The target is NMB0681, a putative sulfur carrier protein from Neisseria meningitidis serogroup B.

Target sequence: MNSETLDVTGLKCPLPILRAKKALAQMQQGDVLTVLATDGGAPGDFEAFCRQTGHVLLDASEQDGVFTLVVQHK

The binder is an antibody Fv with a heavy chain (HC) and a light chain (LC), each numbered sequentially rather than by an antibody scheme.

Starting design: VH: QVQLVQSGAEVKKPGASVKVSCKGSGYTFTDHNMHWVRQAPGQRLEWIGEIDLPKDVIRYNQKFKGRVTLTVDISASTAYMELSSLRSEDTAVYYCARDETILIPAAIWGQGTLVTVSS VL: DVVMTQSPLSLPVTPGEPASISCRSSQSLSDSDGITILNWYLQKPGQSPQLLIYGVSNRFSGVPDRFSGSGSGTDFTLKISRVEAEDVGVYYCMQDTWYPTTFGQGTKVEIK

The predicted pose of the binder on its target:
């Protein structure tokens, strides 16, 4: 089980979710991707993405305008 | 046919506020993002912000955050941009612009609204 | 903010001849996913901007095929294969990859 961080701060919708999708495609079952984003649509996008794909959204938090979205590969 | 029709020209004094409207027709208003952009005389286009209607998210250019408010009246298919604490450098033509899709931003533009700020 | 820099700023052309406009961004717009939100607009005298090219190279509906776009990374080009009188105006590039959305300073195309 590997853990990676993806910094997509400053990117506008839809680019954060598209970058995360590409990163997860390079990962294996159980691997964890931590995504840092600033687009206000990111939490909703990641929640919907995980629901649609079967990836698990382990955590979604915000500090100082930065969202941290922790996704585990299905 | 898709059309965006904006409110008429405004003349304001420094310190006042202005609210520009943008009425959309010929499409489902809530399916598309609406941007606001301005152009001061002889200057480049400057993005103010956008309302992402499908996601109910508002994005502001930080330059204007605190002075600009973007709202909509869904029943009237109308978007609004309100800019407060006006200064002479806010004199510009203000445009609304609708996305075609999320990947094709600012595809269809309104006719523009001239806002003049003078003492 | 991502700075978009156009060249030339003024482009006098002879009708029927080609024209080429460059747009450079201070930051890469076409990173690892291949999606680049880079548009070209024409603002004819006294009019609002109209979309010509979206996503670097795709012509918007109703745009003549004499307009084409290309580029990647930080370097983008709009070409007009044969300039017509109706093509005069100011051309802008715009990026929407990075917050905030930013525009180039414009390239004025005029008939000489």
């Amino acid at each position: 089980m590997n853990s990676e961080t993806l910094d997509v701060t400053g990117l506008k919708c839809p680019l954060p979710i598209l970058r995360a999708k590409k990163a997860l495609a390079q990962m294996q079952q159980g691997d964890v991707l931590t995504v840092l984003a600033t687009d206000g649509g990111a939490p909703g996008d990641f929640e919907a993405f995980c629901r649609q794909t079967g990836h698990v959204l382990l955590d979604a938090s915000e500090q100082d305008g930065v969202f941290t979205l922790v996704v585990q590969h299905k | 046919q898709v059309q965006l029709v904006q409110s008429g020209a405004e003349v304001k004094k420094p310190g006042a506020s202005v609210k520009v409207s943008c009425k959309g027709s010929g499409y489902t208003f809530t399916d598309h993002n609406m941007h606001w952009v301005r152009q001061a005389p002889g200057q480049r286009l400057e993005w103010i912000g956008e309302i992402d209607l499908p996601k109910d998210v508002i994005r502001y250019n930080q330059k204007f955050k605190g002075r600009v408010t973007l709202t909509v009246d869904i029943s009237a298919s109308t978007a609004y941009m309100e800019l407060s604490s006006l200064r002479s450098e806010d004199t510009a033509v203000y445009y609304c612009a609708r996305d075609e899709t999320i990947l094709i931003p600012a595809a269809i533009w309104g006719q523009g609204t001239l806002v003049t700020v003078s003492s | 903010d991502v700075v978009m820099t156009q060249s030339p700023l003024s482009l006098p052309v002879t009708p029927g001849e080609p024209a080429s406009i460059s747009c450079r961004s201070s930051q890469s717009l076409s990173d690892s996913d291949g999606i680049t939100i880079l548009n070209w607009y024409l603002q004819k005298p006294g009019q609002s901007p109209q979309l010509l090219i979206y996503g670097v190279s795709n012509r918007f509906s109703g745009v003549p095929d004499r307009f084409s776009g290309s580029g990647s990374g930080t370097d983008f080009t709009l070409k007009i294969s044969r300039v017509e009188a109706e093509d005069v105006g100011v051309y802008y590039c715009m990026q929407d990859t990075w917050y905030p959305t930013t525009f180039g300073q414009g390239t004025k195309v005029e008939i000489k």

The site on the target combines loop residues Thr9 to Pro14, Asp39 and Gly40 with helix residues Leu15, Leu18, Arg19, Gly41 and Asp45. Below, binder residues always carry HC or LC, and unprefixed residues belong to the target. All structures and outcomes here are model predictions, not experimental results. Each candidate is built on and compared with the incumbent, the best design so far.

Q: Does LC Ser32→Phe reduce the binder's predicted hold on the target?

A: No, the modelled hold becomes firmer. LC Ser32, in CDR-L1, lies against Lys22 and makes a backbone hydrogen bond to it. The phenylalanine trades these contacts for packing against Arg19, whose long side chain plausibly offers a good surface for a flat ring. This candidate becomes the incumbent.

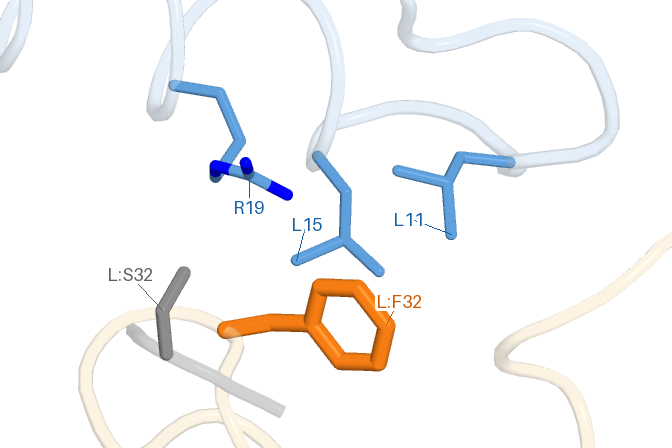
LC Ser32→Phe with the old binder laid onto the new pose, showing the old side chain in gray, the new one in orange, and target Leu11, Leu15 and Arg19 in blue. Throughout, dashed lines are the polar contacts of just the one model drawn; the description keeps to bonds found in a majority of the models.

Q: True or false: LC Trp98→Tyr with LC Tyr99→Phe would boost predicted affinity.

A: False; predicted affinity goes down, and the incumbent stays. In CDR-L3, LC Trp98 covers Gly10 and Leu11, while the smaller tyrosine reaches only Leu11. LC Phe99 preserves the backbone hydrogen bond to Gly10 and the packing against Lys12. Reduced coverage may be the cost, though the mutations are not tested separately.

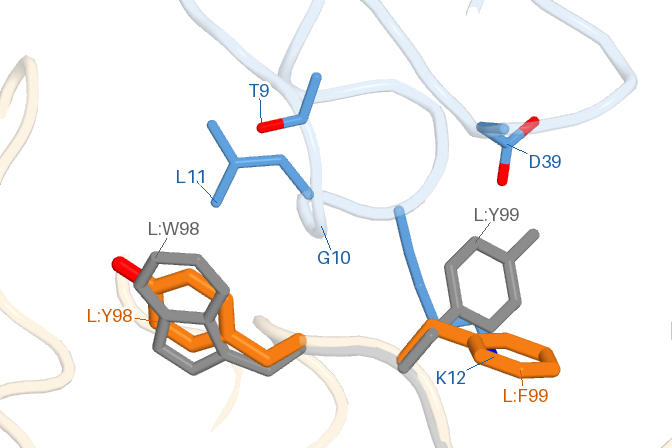
LC Trp98→Tyr and LC Tyr99→Phe, with target Gly10, Leu11, Lys12 and Asp39.

Q: Is HC His35→Leu with LC Tyr99→Leu worth synthesizing if my goal is tighter binding?

A: Yes, likely worth it, as it is predicted to bind better. LC Leu99 keeps the tyrosine's contacts with Gly10 and Lys12 and adds packing against Asp39. HC Arg59 also settles against Lys12 and Asp39, although LC Thr101 loses its hydrogen bond to Lys12. HC position 35, in CDR-H1, makes no lasting target contact either way, but could act indirectly. Both mutations are carried forward, and neither can take sole credit.

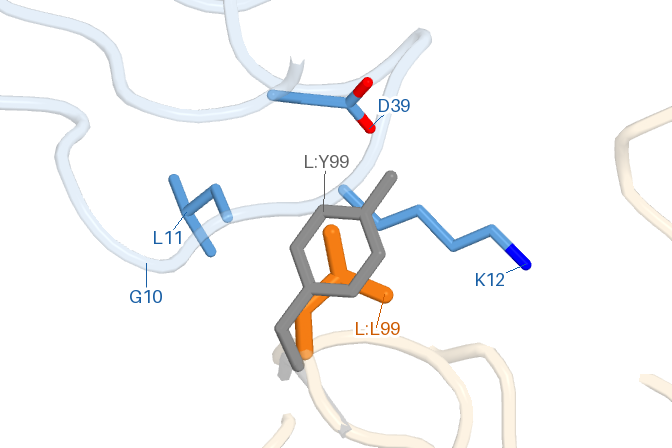
LC Tyr99→Leu, with target Gly10, Leu11, Lys12 and Asp39.

Q: Claim: the HC Arg59→Ile candidate and the incumbent are predicted to bind about equally. True or false?

A: False; the candidate is predicted to bind far worse. HC Arg59, in CDR-H2, forms a salt bridge with Asp39 and leans on Lys12 despite their like charges. Isoleucine is shorter and cannot pair with an acid, a likely reason for the drop. The new complex cannot be placed reliably, so its contacts are unknown.

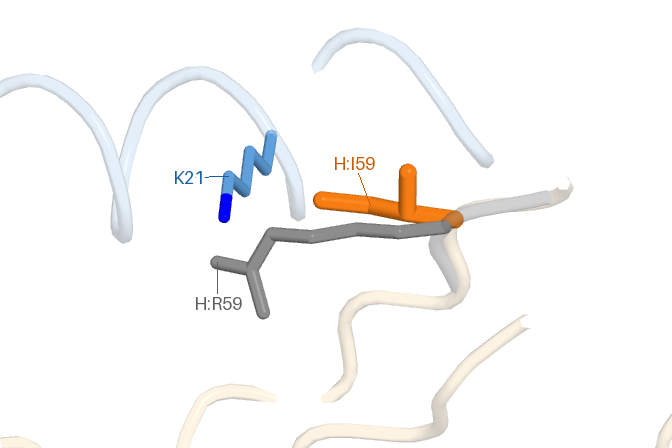
HC Arg59→Ile with the old binder laid onto the new pose, and target Lys21.

Q: Tell me whether HC Arg59→His gains or loses predicted affinity.

A: It loses a great deal in the model. Histidine hydrogen bonds to Asp39 and the backbone of Gly40, but the salt bridge and the arginine's packing are gone. Together with the isoleucine result, this suggests that the position needs reach and positive charge, and that polarity alone is not enough.

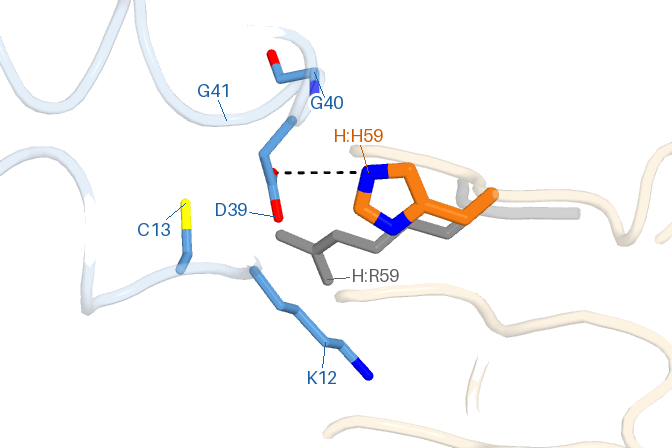
HC Arg59→His, with target Lys12, Asp39 and Gly40.

Q: Gain, loss or no change from HC Glu100→Leu with LC Thr101→Val?

A: A predicted loss. HC position 100, in CDR-H3, has no persistent target contact before or after. In CDR-L3, LC Thr101 only grazes Lys12; valine packs against it, while HC Arg59 stops doing so. Removing a hydroxyl beside a charged lysine may be unfavorable, but the HC mutation could also contribute.

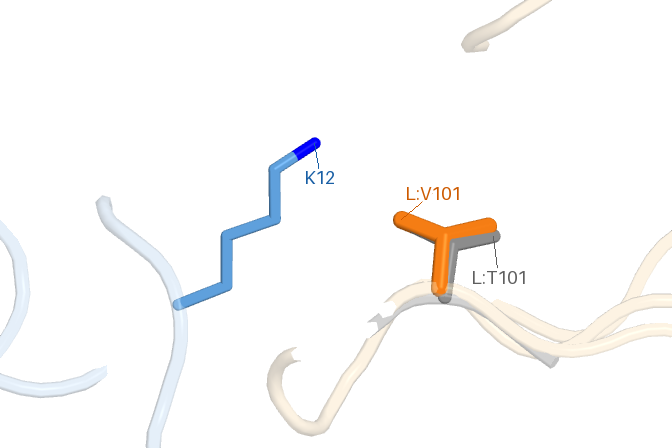
LC Thr101→Val, with target Lys12.

Q: May I ask whether LC Thr101→Ile reduces the predicted hold on the target?

A: Yes, the modelled hold is reduced. Isoleucine, like threonine, hardly reaches Lys12, and HC Arg59 again loses its packing there. Both candidates with a nonpolar residue at this position fare worse, which hints that a small polar side chain better suits the lysine's surroundings.

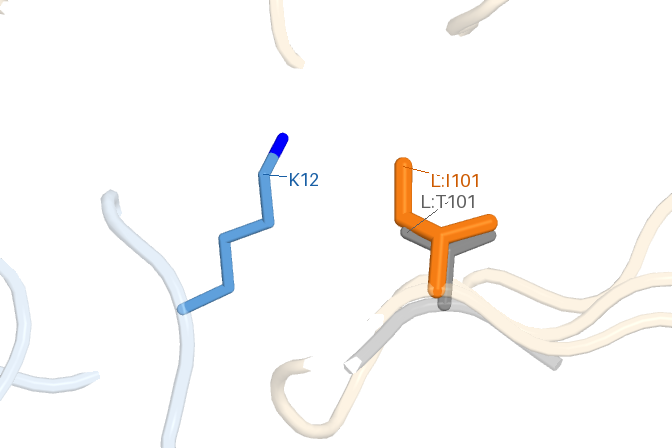
LC Thr101→Ile, with target Lys12.

Q: True or false: LC Leu99→Trp would raise the computed affinity.

A: False; computed affinity falls sharply. LC Leu99 fits against Lys12 and Asp39 while its backbone bonds to Gly10. With tryptophan, the model finds no trustworthy arrangement of the complex, so crowding by the large ring is only a reasonable guess.

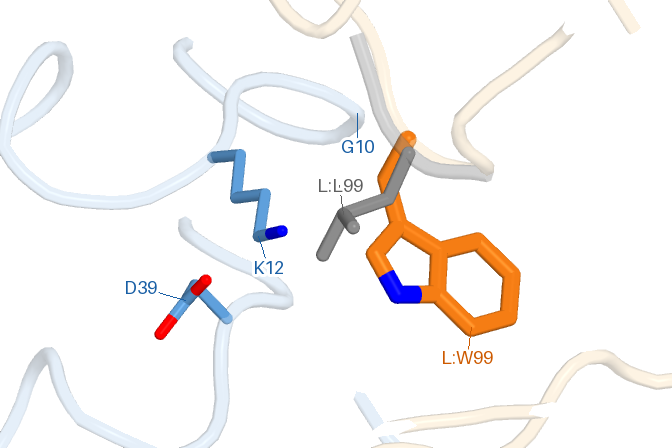
LC Leu99→Trp, with target Gly10, Lys12 and Asp39.

Q: Is LC Leu99→Arg worth making for tighter binding?

A: No, it is expected to bind far worse. Arginine keeps the Gly10 backbone bond and even gains a salt bridge with Asp39. However, it brings positive charge close to Lys12, and HC Arg59 no longer packs against Lys12 or Asp39. The new salt bridge probably cannot repay the repulsion and the disturbed packing.

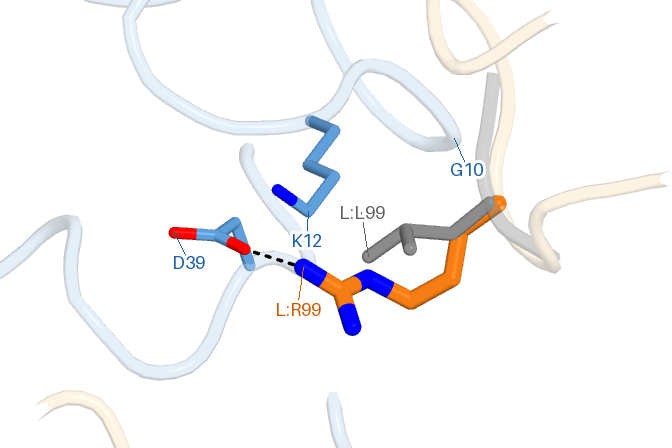
LC Leu99→Arg, with target Gly10, Lys12 and Asp39.

Q: Claim: the candidate with HC Glu50→Asp and HC Ile102→Tyr binds about as well as the incumbent in the model. True or false?

A: True, they are predicted to bind about equally. The shorter acid in CDR-H2 retains the salt bridge with Lys12. In CDR-H3, tyrosine keeps the isoleucine's contact with Pro14 and extends to Leu18, but HC Leu103 comes off Pro14 and LC Thr97 off Leu15. Gains and losses may cancel, and the incumbent stays.

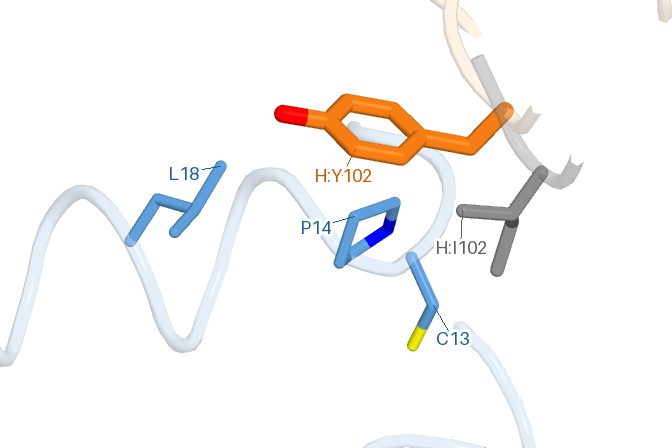
HC Ile102→Tyr, with target Cys13, Pro14 and Leu18.

Q: Tell me whether LC Asp96→Trp gains or loses modelled affinity.

A: It loses modelled affinity by a wide margin. LC Asp96, in CDR-L3, both touches Lys12 and forms a salt bridge with it. Tryptophan still touches the lysine but cannot balance its charge, which suggests that charge pairing matters more here than added surface.

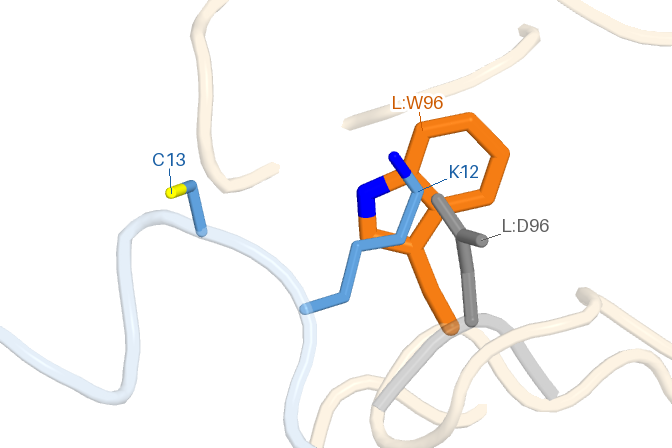
LC Asp96→Trp, with target Lys12 and Cys13.

Q: Gain, loss or no change from HC Val57→Ser with LC Trp98→Met?

A: A large predicted loss. HC Val57, in CDR-H2, rests on Gly40 and Gly41, whereas serine makes no stable contact. LC Met98 keeps the tryptophan's contact with Gly10 but gives up Leu11. Glycines leave the backbone open to close packing, so thinner nonpolar cover at either spot could be responsible.

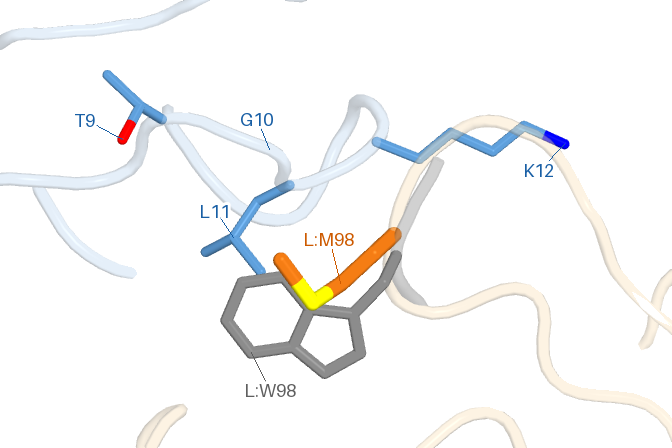
LC Trp98→Met, with target Thr9, Gly10, Leu11 and Lys12.

Q: Does LC Ile37→Leu with LC Leu99→Trp weaken the predicted hold?

A: Yes, the predicted hold is greatly reduced. LC Ile37, in CDR-L1, has no regular target contact, and leucine merely brushes Pro14. LC Trp99 keeps the Gly10 and Lys12 contacts and hydrogen bonds to Asp39, but HC Arg59 loses its packing against Lys12 and Asp39. Since this tryptophan also fares badly alone, it is the likelier cause.

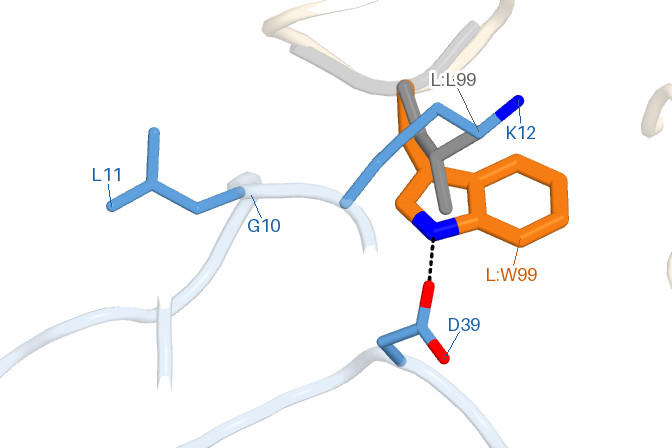
LC Leu99→Trp, with target Gly10, Leu11, Lys12 and Asp39.

Q: True or false: LC Asp33→Trp would boost predicted affinity.

A: False; predicted affinity drops steeply. In the incumbent, LC Asp33 of CDR-L1 forms a salt bridge with Lys22. Tryptophan instead lies against Leu18 and Lys21 and hydrogen bonds to the Leu18 backbone, while HC Ile102 loses Pro14. The new helix contacts apparently do not make up for those given away.

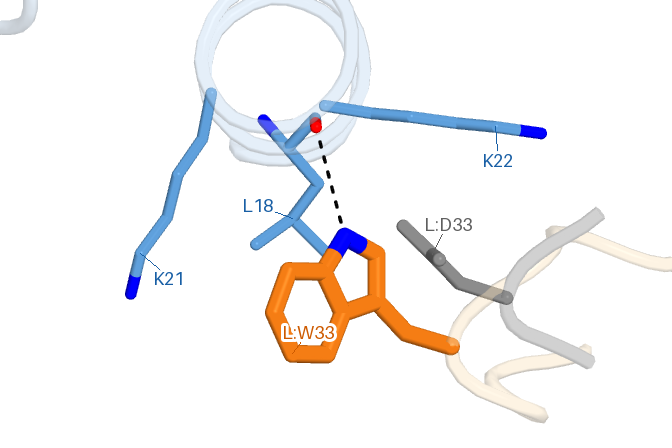
LC Asp33→Trp, with target Leu18, Lys21 and Lys22.

Q: Is LC Thr97→Ala worth synthesizing for tighter binding?

A: Yes, probably, since computed binding improves. Alanine keeps this CDR-L3 position's backbone hydrogen bond with Lys12 and gives up the threonine's packing against Leu15. LC Ile37 now meets Leu15, LC Ile35 shifts from Leu15 to Leu18, and LC Asp31 gains a backbone hydrogen bond to Arg19. The smaller side chain may let CDR-L1 settle better on the helix. This candidate becomes the incumbent.

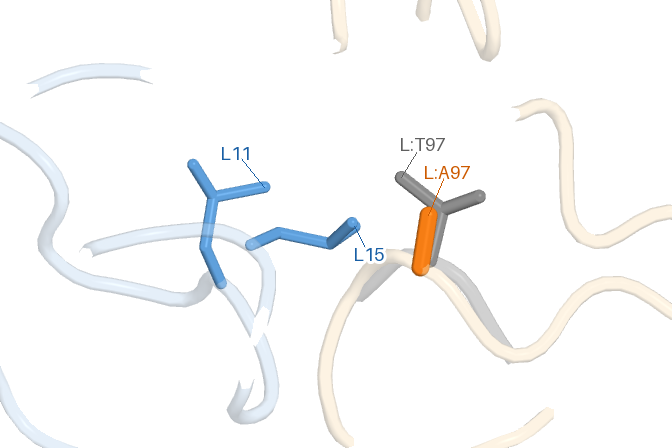
LC Thr97→Ala, with target Leu11 and Leu15.

Q: Claim: LC Asp31→Trp with LC Asp96→Gln leaves predicted binding about equal to the incumbent's. True or false?

A: False; predicted binding is far worse. LC Trp31 replaces the backbone hydrogen bond to Arg19 with packing, and neighboring LC Phe32 leaves Leu11, Leu15 and Arg19 for Lys22. LC Gln96 still touches Lys12 but forms no salt bridge. Either mutation could hurt, though the result agrees with the earlier cost of replacing LC Asp96.

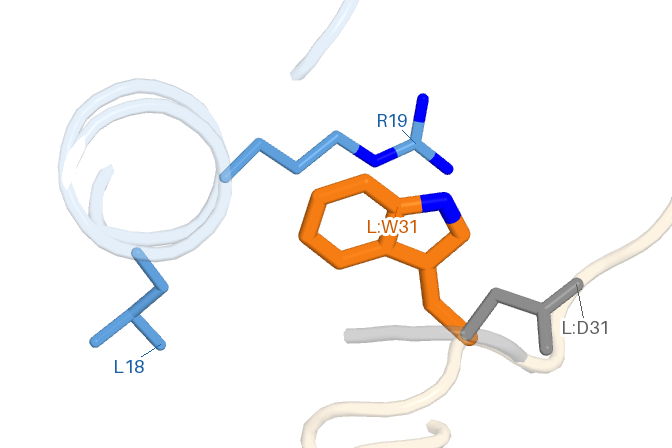
LC Asp31→Trp, with target Leu18 and Arg19.

The best design overall carries HC His35→Leu, LC Ser32→Phe, LC Thr97→Ala and LC Tyr99→Leu. It is predicted to bind far better than the start, and its interface is modelled with confidence.

Final design: VH: QVQLVQSGAEVKKPGASVKVSCKGSGYTFTDHNMLWVRQAPGQRLEWIGEIDLPKDVIRYNQKFKGRVTLTVDISASTAYMELSSLRSEDTAVYYCARDETILIPAAIWGQGTLVTVSS VL: DVVMTQSPLSLPVTPGEPASISCRSSQSLSDFDGITILNWYLQKPGQSPQLLIYGVSNRFSGVPDRFSGSGSGTDFTLKISRVEAEDVGVYYCMQDAWLPTTFGQGTKVEIK

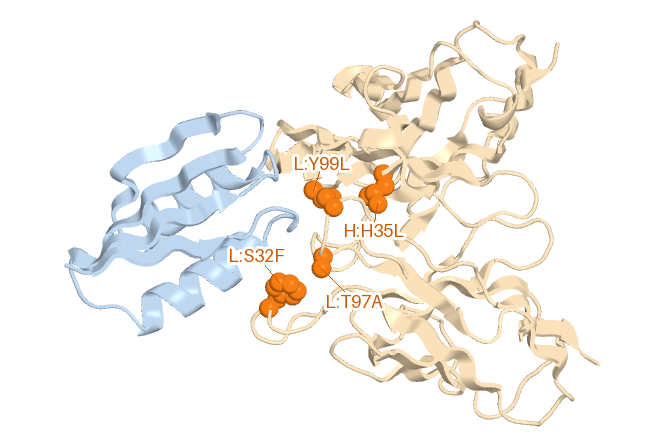
The whole final complex, with the target in pale blue, the binder in pale orange, and side chains that differ from the start as orange spheres.

The predictions favor a binder that matches this target's charges. Lys12 pairs with acids at LC position 96 and HC position 50, where either glutamate or aspartate can make the bridge. Asp39 pairs with HC Arg59, for which neither isoleucine nor histidine substitutes. HC Lys55 pairs with Asp45, though no candidate tests it.

Around those charges, the favored design bonds backbone to backbone with Lys12 and Gly10 through a small LC Ala97 and a medium, nonpolar LC Leu99, with polar LC Thr101 nearby. Aromatic rings suit LC position 98, over Gly10 and Leu11, and LC position 32, against Leu11, Leu15 and Arg19. Aliphatic side chains complete the surface: HC Val57 on Gly40, HC Ile102 and HC Leu103 on Pro14, and LC Ile35 and LC Ile37 on the helix leucines.

The predictions argue against trading salt bridges for bulk, placing tryptophan or arginine at LC position 99, or making LC position 101 nonpolar. Shrinking LC Trp98 or HC Val57 also looks risky, although that evidence comes only from paired mutations.